Changing an antibody Fv against an Alkalimonas DUF2835 protein

The binder covers a helix of this DUF2835 domain-containing protein, the loop that follows it, and a neighbouring stretch later in the chain. The surface mixes tyrosines and aliphatic side chains with charged ones. All structures and outcomes here are computed, and none has been confirmed by experiment.

Target: MALYQFFLHLSAEECLGYYQGHYRNLIVTAKSGERIQIPAKHFHRFIQKDGIHGLFTILLDKDGKLIKLIKNS

Starting design: VH: EVKLQQSGAELARPGTSVKLSCKASGYNFSDYILQWIKQRPGQGLEWIGAVLPKLDLTRFSQKFKGKATLTADKSSSTAYMQLSSLSSEDSAVYFCARPPLPNLDDPDSKDTYWGQGTSVTVSA VL: DIVMTQSQKFMSTSIGDRVSITCKASQNRNILVAWYQQKPGQSPKLLIYSSTNRHTGVPDRFIGSESGTDFTLTISNMQSEDLADYFCQQTGLRTSAFGAGTKLELK

Modelled complex:
């Protein structure tokens, strides 16, 4: 199991692209340097009026599959 | 079942405004785009604009900027379109519609739904 | 704004024919196209979303494709229940637009 943290900043307009189907995945860079591809649907519940802005923690299993995604702040 | 219920027909004089409503039920109103469409007799569909209530975002075609104002009331699950400075060119049937959103996981998120239409007649 | 031109207002066809309806976009940047079927007195029914993906329950004979600025709905084996109006709708990052529509008719 692997745990990563990353900052994410998406504008409301970028989130609109997700709703419309223009974006399917996000690529983020963890604080430790790894590039991680995450299906954008997992961020849906974090969308606010101004988009998505915060520090996130992701937990992956041994095969790289998403176990958990939380917003720390 | 998803339903879009539009307000009744409007008869208006040139230079006035009308406000149309579209009440949504059967789904999470704030999570879906709601678009507005104009259809004049014998003509095709014109996209006016859209609102995404969760993000408080609106978008308009260039033709309808300054003509149409879109709002949404999340507490009543109702979208509104106001048409200003009415002229005979604004006489049409106006639809609200929920387009497909393929990235959502709801059972009906890839379906489309249309209101019954609201007739607006502008007479001199 | 992106303009969608759907130039054929009417198309005459026969049962079993291969029919292609094209919408042309004024530019090909960050647009997705949906195709709708509409019969008299009914709301539009979604056939194709995101340019090429067939909606659930839509027969395999309905095929969405794109090439440059051309977006095409093809019916590979026309059936009597396919007689209807067909519309494209494009969605860009900022705005959307409908094609003018094409009515399929029997010869």
């Amino acid at each position: 199991m692997a745990l990563y943290q990353f900052f994410l900043h998406l504008s409301a307009e970028e989130c609109l692209g997700y709703y419309q189907g223009h974006y399917r995945n996000l690529i983020v860079t963890a604080k430790s340097g790894e590039r991680i591809q995450i299906p954008a649907k997992h961020f849906h519940r974090f969308i606010q009026k101004d988009g998505i802005h915060g520090l996130f923690t992701i937990l992956l299993d041994k095969d790289g599959k998403l176990i958990k995604l939380i917003k720390n702040s | 079942e998803v339903k879009l219920q539009q307000s009744g027909a409007e008869l208006a004089r040139p230079g006035t405004s009308v406000k149309l409503s579209c009440k949504a039920s059967g789904y999470n109103f704030s999570d879906y785009i709601l678009q507005w469409i104009k259809q004049r007799p014998g003509q095709g569909l014109e996209w006016i604009g859209a609102v995404l209530p969760k993000l408080d975002l609106t978008r308009f075609s260039q033709k309808f900027k300054g003509k149409a104002t879109l709002t949404a009331d999340k507490s009543s699950s109702t979208a509104y379109m106001q048409l200003s400075s009415l002229s005979s060119e604004d006489s049409a049937v106006y639809f609200c519609a929920r387009p497909p959103l393929p990235n959502l996981d709801d059972p009906d998120s890839k379906d489309t739904y249309w209101g019954q239409g609201t007739s607006v007649t502008v007479s001199a | 704004d992106i303009v969608m031109t759907q130039s054929q207002k009417f198309m005459s066809t026969s049962i079993g024919d291969r029919v292609s309806i094209t919408c042309k976009a004024s530019q090909n940047r960050n647009i997705l196209v949906a195709w709708y079927q509409q019969k008299p007195g009914q709301s539009p029914k979604l056939l194709i979303y995101s340019s090429t993906n067939r909606h659930t329950g839509v027969p395999d004979r309905f095929i969405g494709s794109e090439s440059g600025t051309d977006f095409t709905l093809t019916i590979s084996n026309m059936q009597s229940e396919d007689l209807a109006d067909y519309f494209c709708q494009q969605t860009g990052l900022r705005t959307s637009a409908f094609g003018a529509g094409t009515k399929l008719e029997l010869k």

Binder residues are marked VH or VL and numbered sequentially along each chain; unmarked residues belong to the target. Each mutant is made from, and compared with, the best design so far, called the working design.

Q: Does VH L55S + VH D56W reduce the predicted hold on the target?

A: Yes, greatly, and the mutant is dropped. VH L55 rests against A12 and I47, and VH D56 forms a salt bridge with K49. The mutant cannot be placed reliably, perhaps because it gives up both a nonpolar contact and a charge pair.

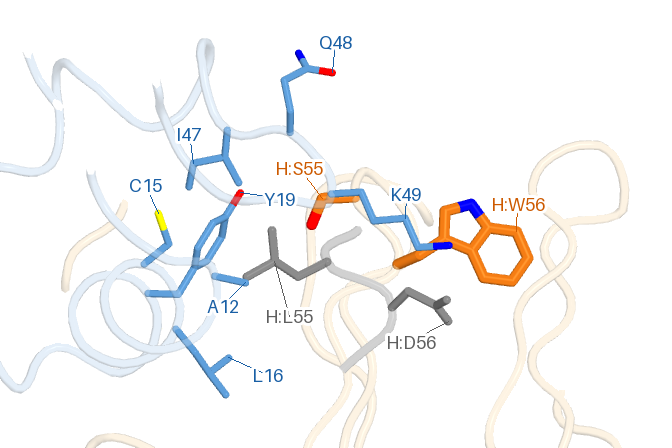
VH L55S + VH D56W near target A12, I47 and K49, with old side chains gray, new ones orange and target residues blue. Only one of the repeated predictions is pictured each time, with dashes for its possible hydrogen bonds; a bond that most other predictions lack is treated as absent in the text.

Q: What verdict would you give VH I33L + VL G92S?

A: Very favourable: predicted binding rises sharply, and both changes are kept. VH I33 lies against L16, whereas leucine only grazes L16 and Q20. VL 92 goes from brushing H22 to hydrogen-bonding it through the backbone, and VH D105 gains a salt bridge with K41. Other contacts come and go, so the gain may reflect a wider resettling.

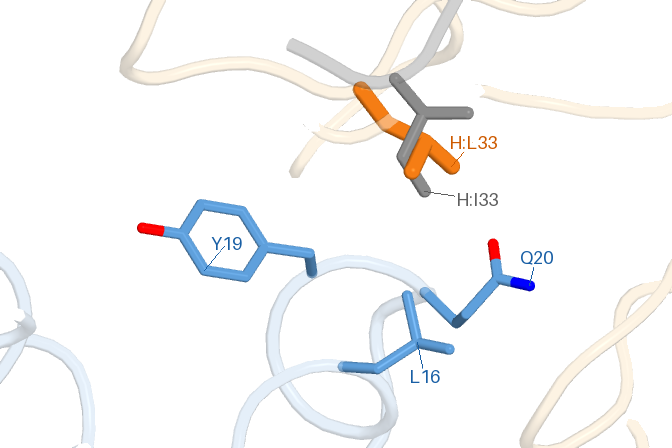
VH I33L with target L16, Y19 and Q20.

Q: With VH P102V + VL N30K, would predicted binding remain the same?

A: No, it would increase, and both changes carry forward. VH P102 has no lasting contact, but valine meets R24 and hydrogen-bonds to it through the backbone, which proline may have constrained. VL 30 skims H22 before and after, while VH L33 settles against Y19 and Q20.

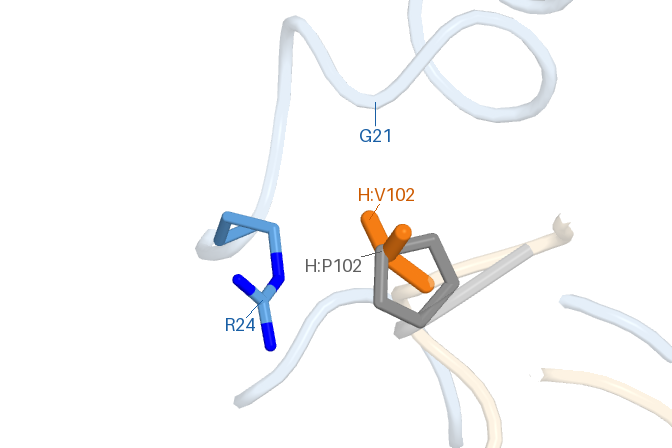
VH P102V with target G21 and R24.

Q: Does VH N103P + VL S92R weaken the modelled grip?

A: Yes, severely, so the working design stands. VH N103 hydrogen-bonds to R24 and the backbones of Y18 and Y23, and the VL S92 backbone now bonds to Q20. No dependable complex emerges. Proline cannot donate hydrogen bonds and arginine may crowd its site, so either could be responsible.

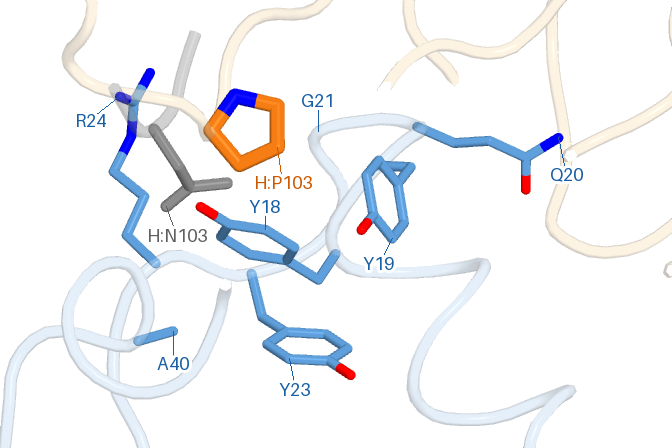
VH N103P with target Y18, Y23 and R24.

Q: How would you judge VH L57I + VL S51D + VL N53S?

A: Favourable: predicted binding goes up, and all three are kept. VH L57 touches A12 and L16 on the helix; isoleucine retains both and adds E13, though VH L52 loses L16. Neither VL position makes steady contact before or after. Isoleucine may fit the helix better, but its effect is not isolated.

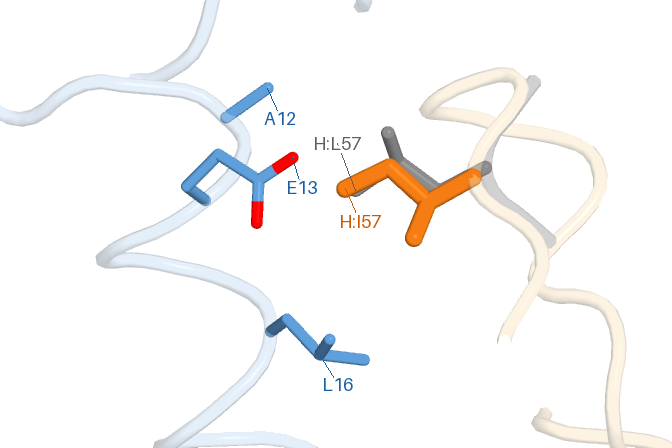
VH L57I with target A12, E13 and L16.

Q: If VH N103S + VL L93M were the only difference, would predicted binding stay level?

A: No, it would decrease, so the pair is discarded. Serine keeps the Y18 contact and R24 hydrogen bond but loses asparagine's bonds to the target backbone, probably being too short. Methionine keeps VL L93's contact with H22 and adds Y23, but loses the backbone bond to Q20.

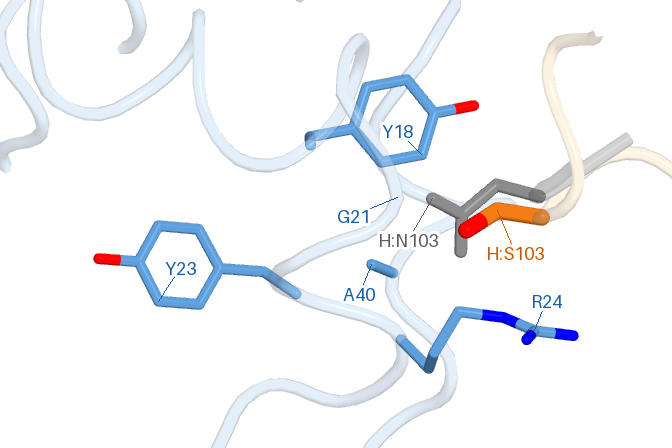
VH N103S with target Y18, Y23 and R24.

Q: Does VH N103D + VL L93I loosen the predicted hold?

A: Yes, by a large margin, and it is rejected. Isoleucine preserves VL L93's contacts with Q20 and H22. Aspartate gains a salt bridge with R24 but loses the bonds to the Y18 and Y23 backbones, while VH L33 slips off Y19 and Q20. Asparagine's amide can donate to backbone carbonyls and a carboxylate cannot, which may outweigh the new charge pair.

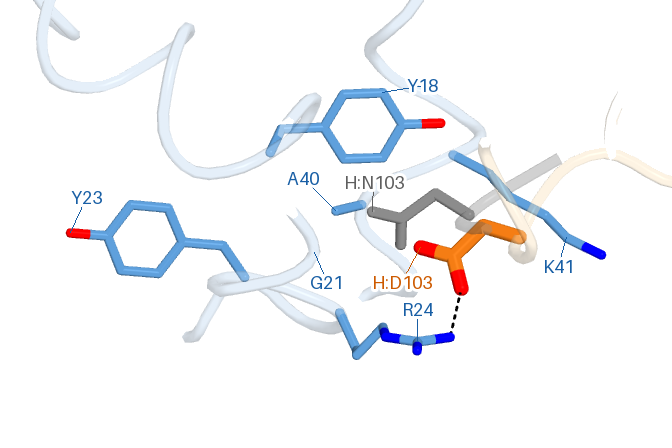
VH N103D with target Y18, Y23 and R24.

Q: What is the verdict on VH D56W + VH L101G?

A: Very unfavourable: predicted binding plunges, and neither change stays. Tryptophan still touches K49 but cannot form aspartate's salt bridge. Glycine trades leucine's contact with Y19 for a backbone bond to G21. VH N103 loses its bonds to Y18, Y23 and R24, suggesting that its loop has shifted.

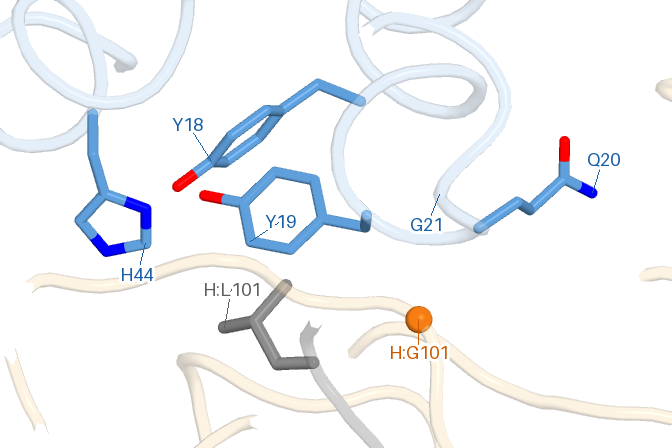
VH L101G with target Y18, Y19 and G21.

Q: Would VH L101F + VH D111R + VL S92Y leave predicted binding unchanged?

A: No, it would fall steeply, and the working design stays. Phenylalanine extends leucine's Y19 contact to Y18 and H44, but VH L104 loses H44 and VH K54 loses I47. Tyrosine at VL 92 loses the backbone bond to Q20 and only brushes H22. VH 111 makes no steady contact either way. The larger rings may displace their neighbours.

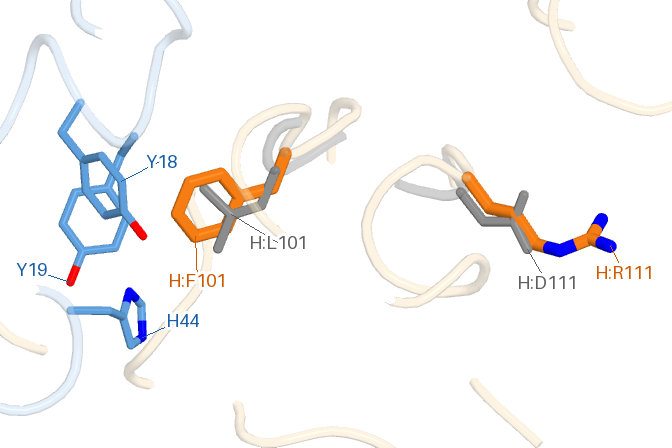
VH L101F + VH D111R with target Y18, Y19 and H44.

Q: Does VH L52R + VH L101F + VL L93F reduce the computed hold?

A: Yes, drastically, and it is set aside. Both VH leucines lie against Y19, while VL L93 meets Q20 and H22. The mutant finds no trustworthy position, so new contacts are unknown; added bulk and charge around Y19 are a plausible cause.

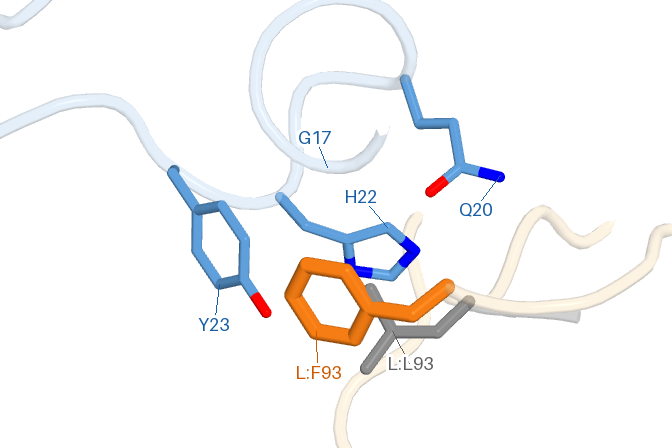
VL L93F laid onto the earlier design's pose, with target Q20, H22 and Y23.

Q: How would you rate VH P100S + VH L101R?

A: Strongly unfavourable: predicted binding drops far, and the pair is dropped. Serine loses proline's faint touch on Y19. Arginine keeps leucine's Y19 contact and hydrogen-bonds to Y18, but VH L33 loses Y19, VH K54 loses I47 and VH L55 loses C15. Losing a rigid proline and a compact leucine may unsettle the fit.

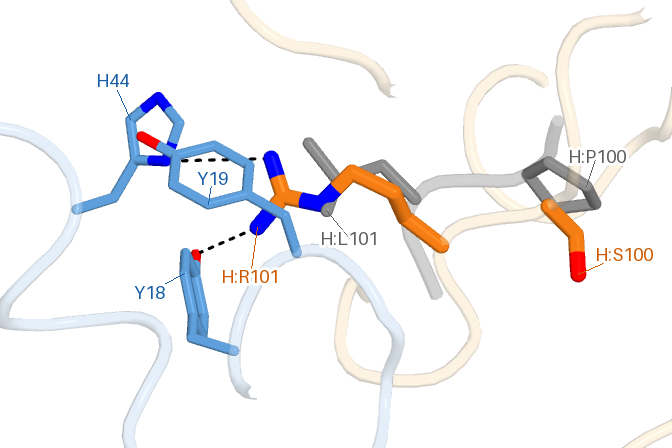
VH P100S + VH L101R with target Y18, Y19 and H44.

Q: With VH T58K + VL H55Q, would predicted binding remain the same?

A: Yes, roughly, and the working design is retained. Neither position contacts the target steadily, before or after. Elsewhere, VH L101 gains Y18 and VH D105 loses some contact with K41.

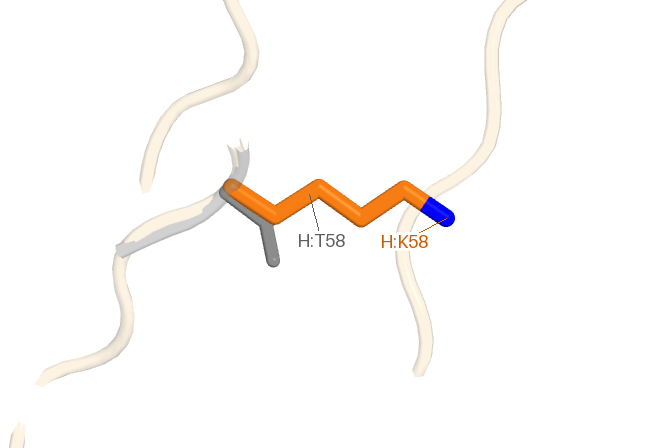
VH T58K, with no target residue close enough to be drawn.

Q: Does VH L33H + VH I57F + VH L101E lessen the predicted hold?

A: Yes, greatly, so none is kept. The original side chains cover Y19, Q20, A12, E13 and L16, and the mutant has no reliable placement. Polar groups beside the Y19 ring and a bulky ring against the helix could each be at fault.

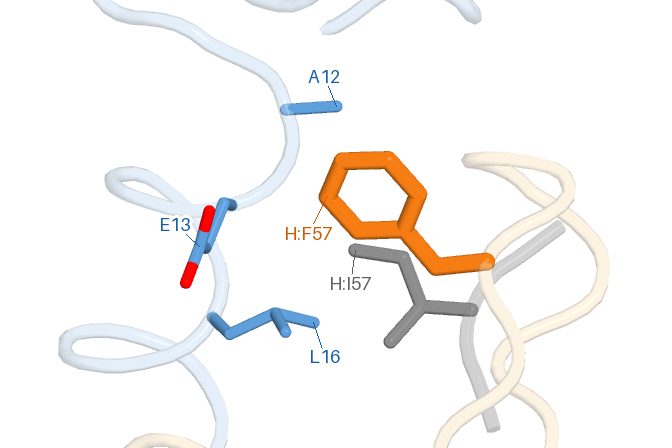
VH I57F with target A12, E13 and L16.

Q: What verdict would you give VH L52S + VH L55T + VL S50Y?

A: Very unfavourable: predicted binding falls heavily, and the mutant is rejected. VH L52 covers Y19, VH L55 meets A12, C15 and K49, and VL S50 grazes R24. The new complex is too uncertain to read, but swapping leucines for small polar residues probably removes useful nonpolar surface.

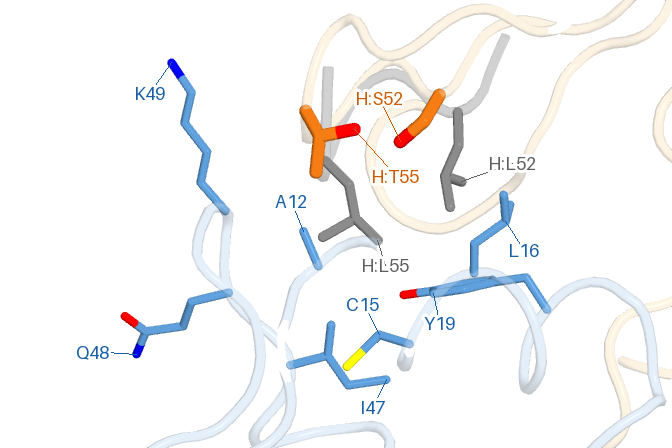
VH L52S + VH L55T laid onto the earlier design's pose, with target A12, C15, Y19 and K49.

Q: If VH Y32H + VL L93R were the only difference, would predicted binding stay the same?

A: No, it would increase, and both changes are kept. Arginine preserves leucine's contacts with Q20 and H22, lies against Y23, and hydrogen-bonds to Y23 and the E13 backbone. Its long stem and polar tip may supply what methionine and isoleucine cannot. VH 32 goes from no steady contact to skimming Y19, and VH D31 joins it there, so either change may contribute.

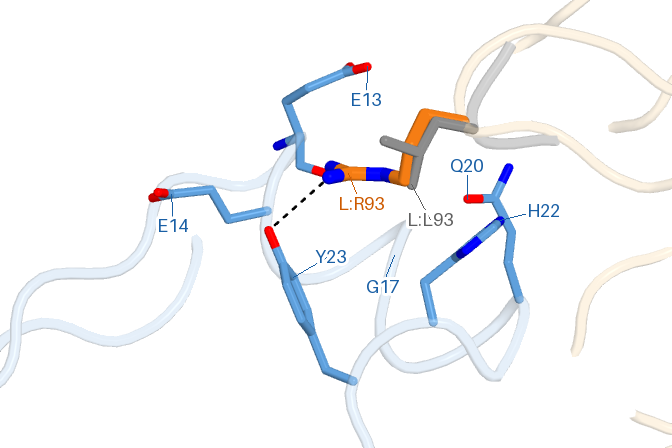
VL L93R with target E13, Q20, H22 and Y23.

Q: Does VH L55P + VH P100E weaken the modelled grip?

A: Yes, severely, and it is discarded. VH L55 meets A12, C15 and K49, while VH P100 just reaches Y19. No credible placement results, possibly because adding one proline and removing another reshapes both loops.

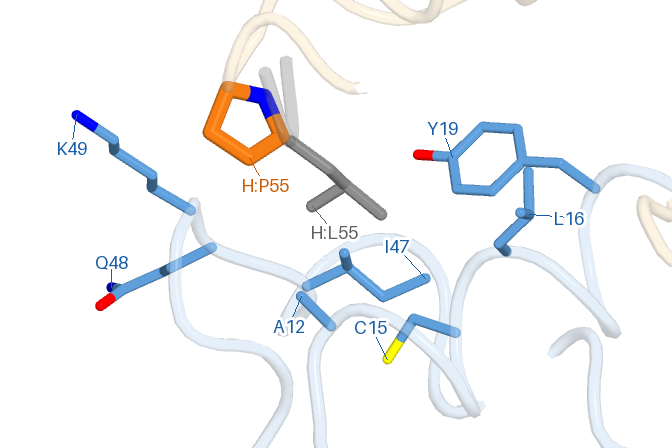
VH L55P laid onto the earlier design's pose, with target A12, C15 and K49.

Q: How would you judge VL L32T + VL T91S?

A: Very unfavourable: predicted binding drops sharply, and neither is kept. VL L32 lies against G21 and H22, while VL T91 touches Q20 and bonds to H22 through its backbone. Their smaller replacements only graze this region, and VL R93 loses its bonds to E13 and Q20. The target's loop apparently needs their support.

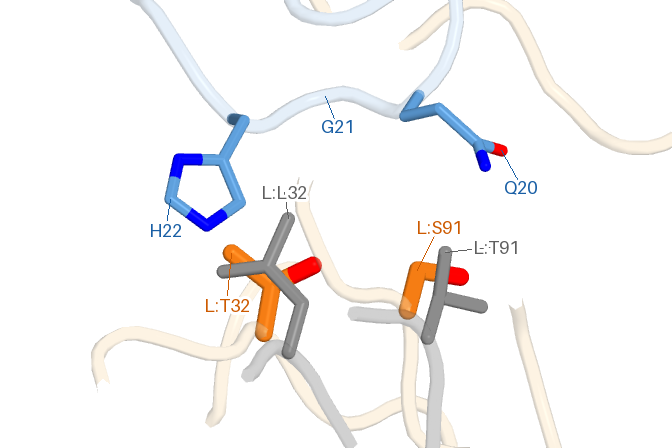
VL L32T + VL T91S with target Q20, G21 and H22.

The best design overall carries VH Y32H + I33L + L57I + P102V and VL N30K + S51D + N53S + G92S + L93R. It is predicted to bind far better than the start, with a confidently modelled interface.

Final design: VH: EVKLQQSGAELARPGTSVKLSCKASGYNFSDHLLQWIKQRPGQGLEWIGAVLPKLDITRFSQKFKGKATLTADKSSSTAYMQLSSLSSEDSAVYFCARPPLVNLDDPDSKDTYWGQGTSVTVSA VL: DIVMTQSQKFMSTSIGDRVSITCKASQNRKILVAWYQQKPGQSPKLLIYSDTSRHTGVPDRFIGSESGTDFTLTISNMQSEDLADYFCQQTSRRTSAFGAGTKLELK

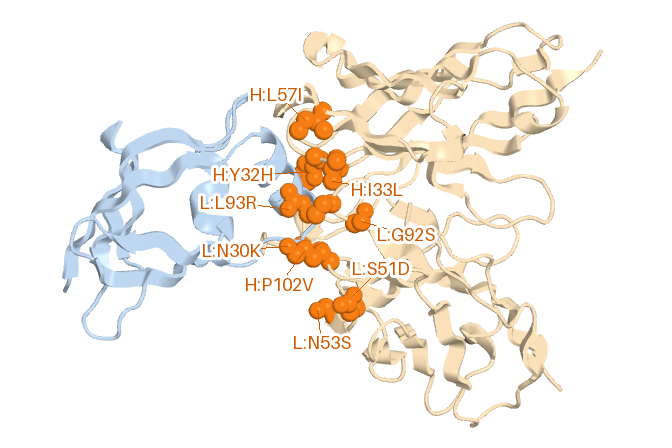
The final complex, with the target pale blue, the binder pale orange and side chains that differ from the start as orange spheres.

Because the changes come in groups, preferences at single positions are inferences. The predictions favour aliphatic side chains over A12, C15, L16 and Y19: leucine at VH 33, 52, 55 and 101, and isoleucine at VH 57. Along Y18 to R24 they favour a hydrogen-bonding amide at VH N103, the bulk of VL L32 and VL T91, a small serine at VL 92, and a long, polar-tipped arginine at VL 93. Around these, the final model pairs complementary charges: VH D56 with K49, VH D105 with K41, and VH R59 with E13.

The predictions argue against shrinking the contacting leucines, putting large rings at VH 56, 57 or 101, and placing charge at VH 52 or 101. They also disfavour trading the backbone-directed bonds of VH N103 for a salt bridge.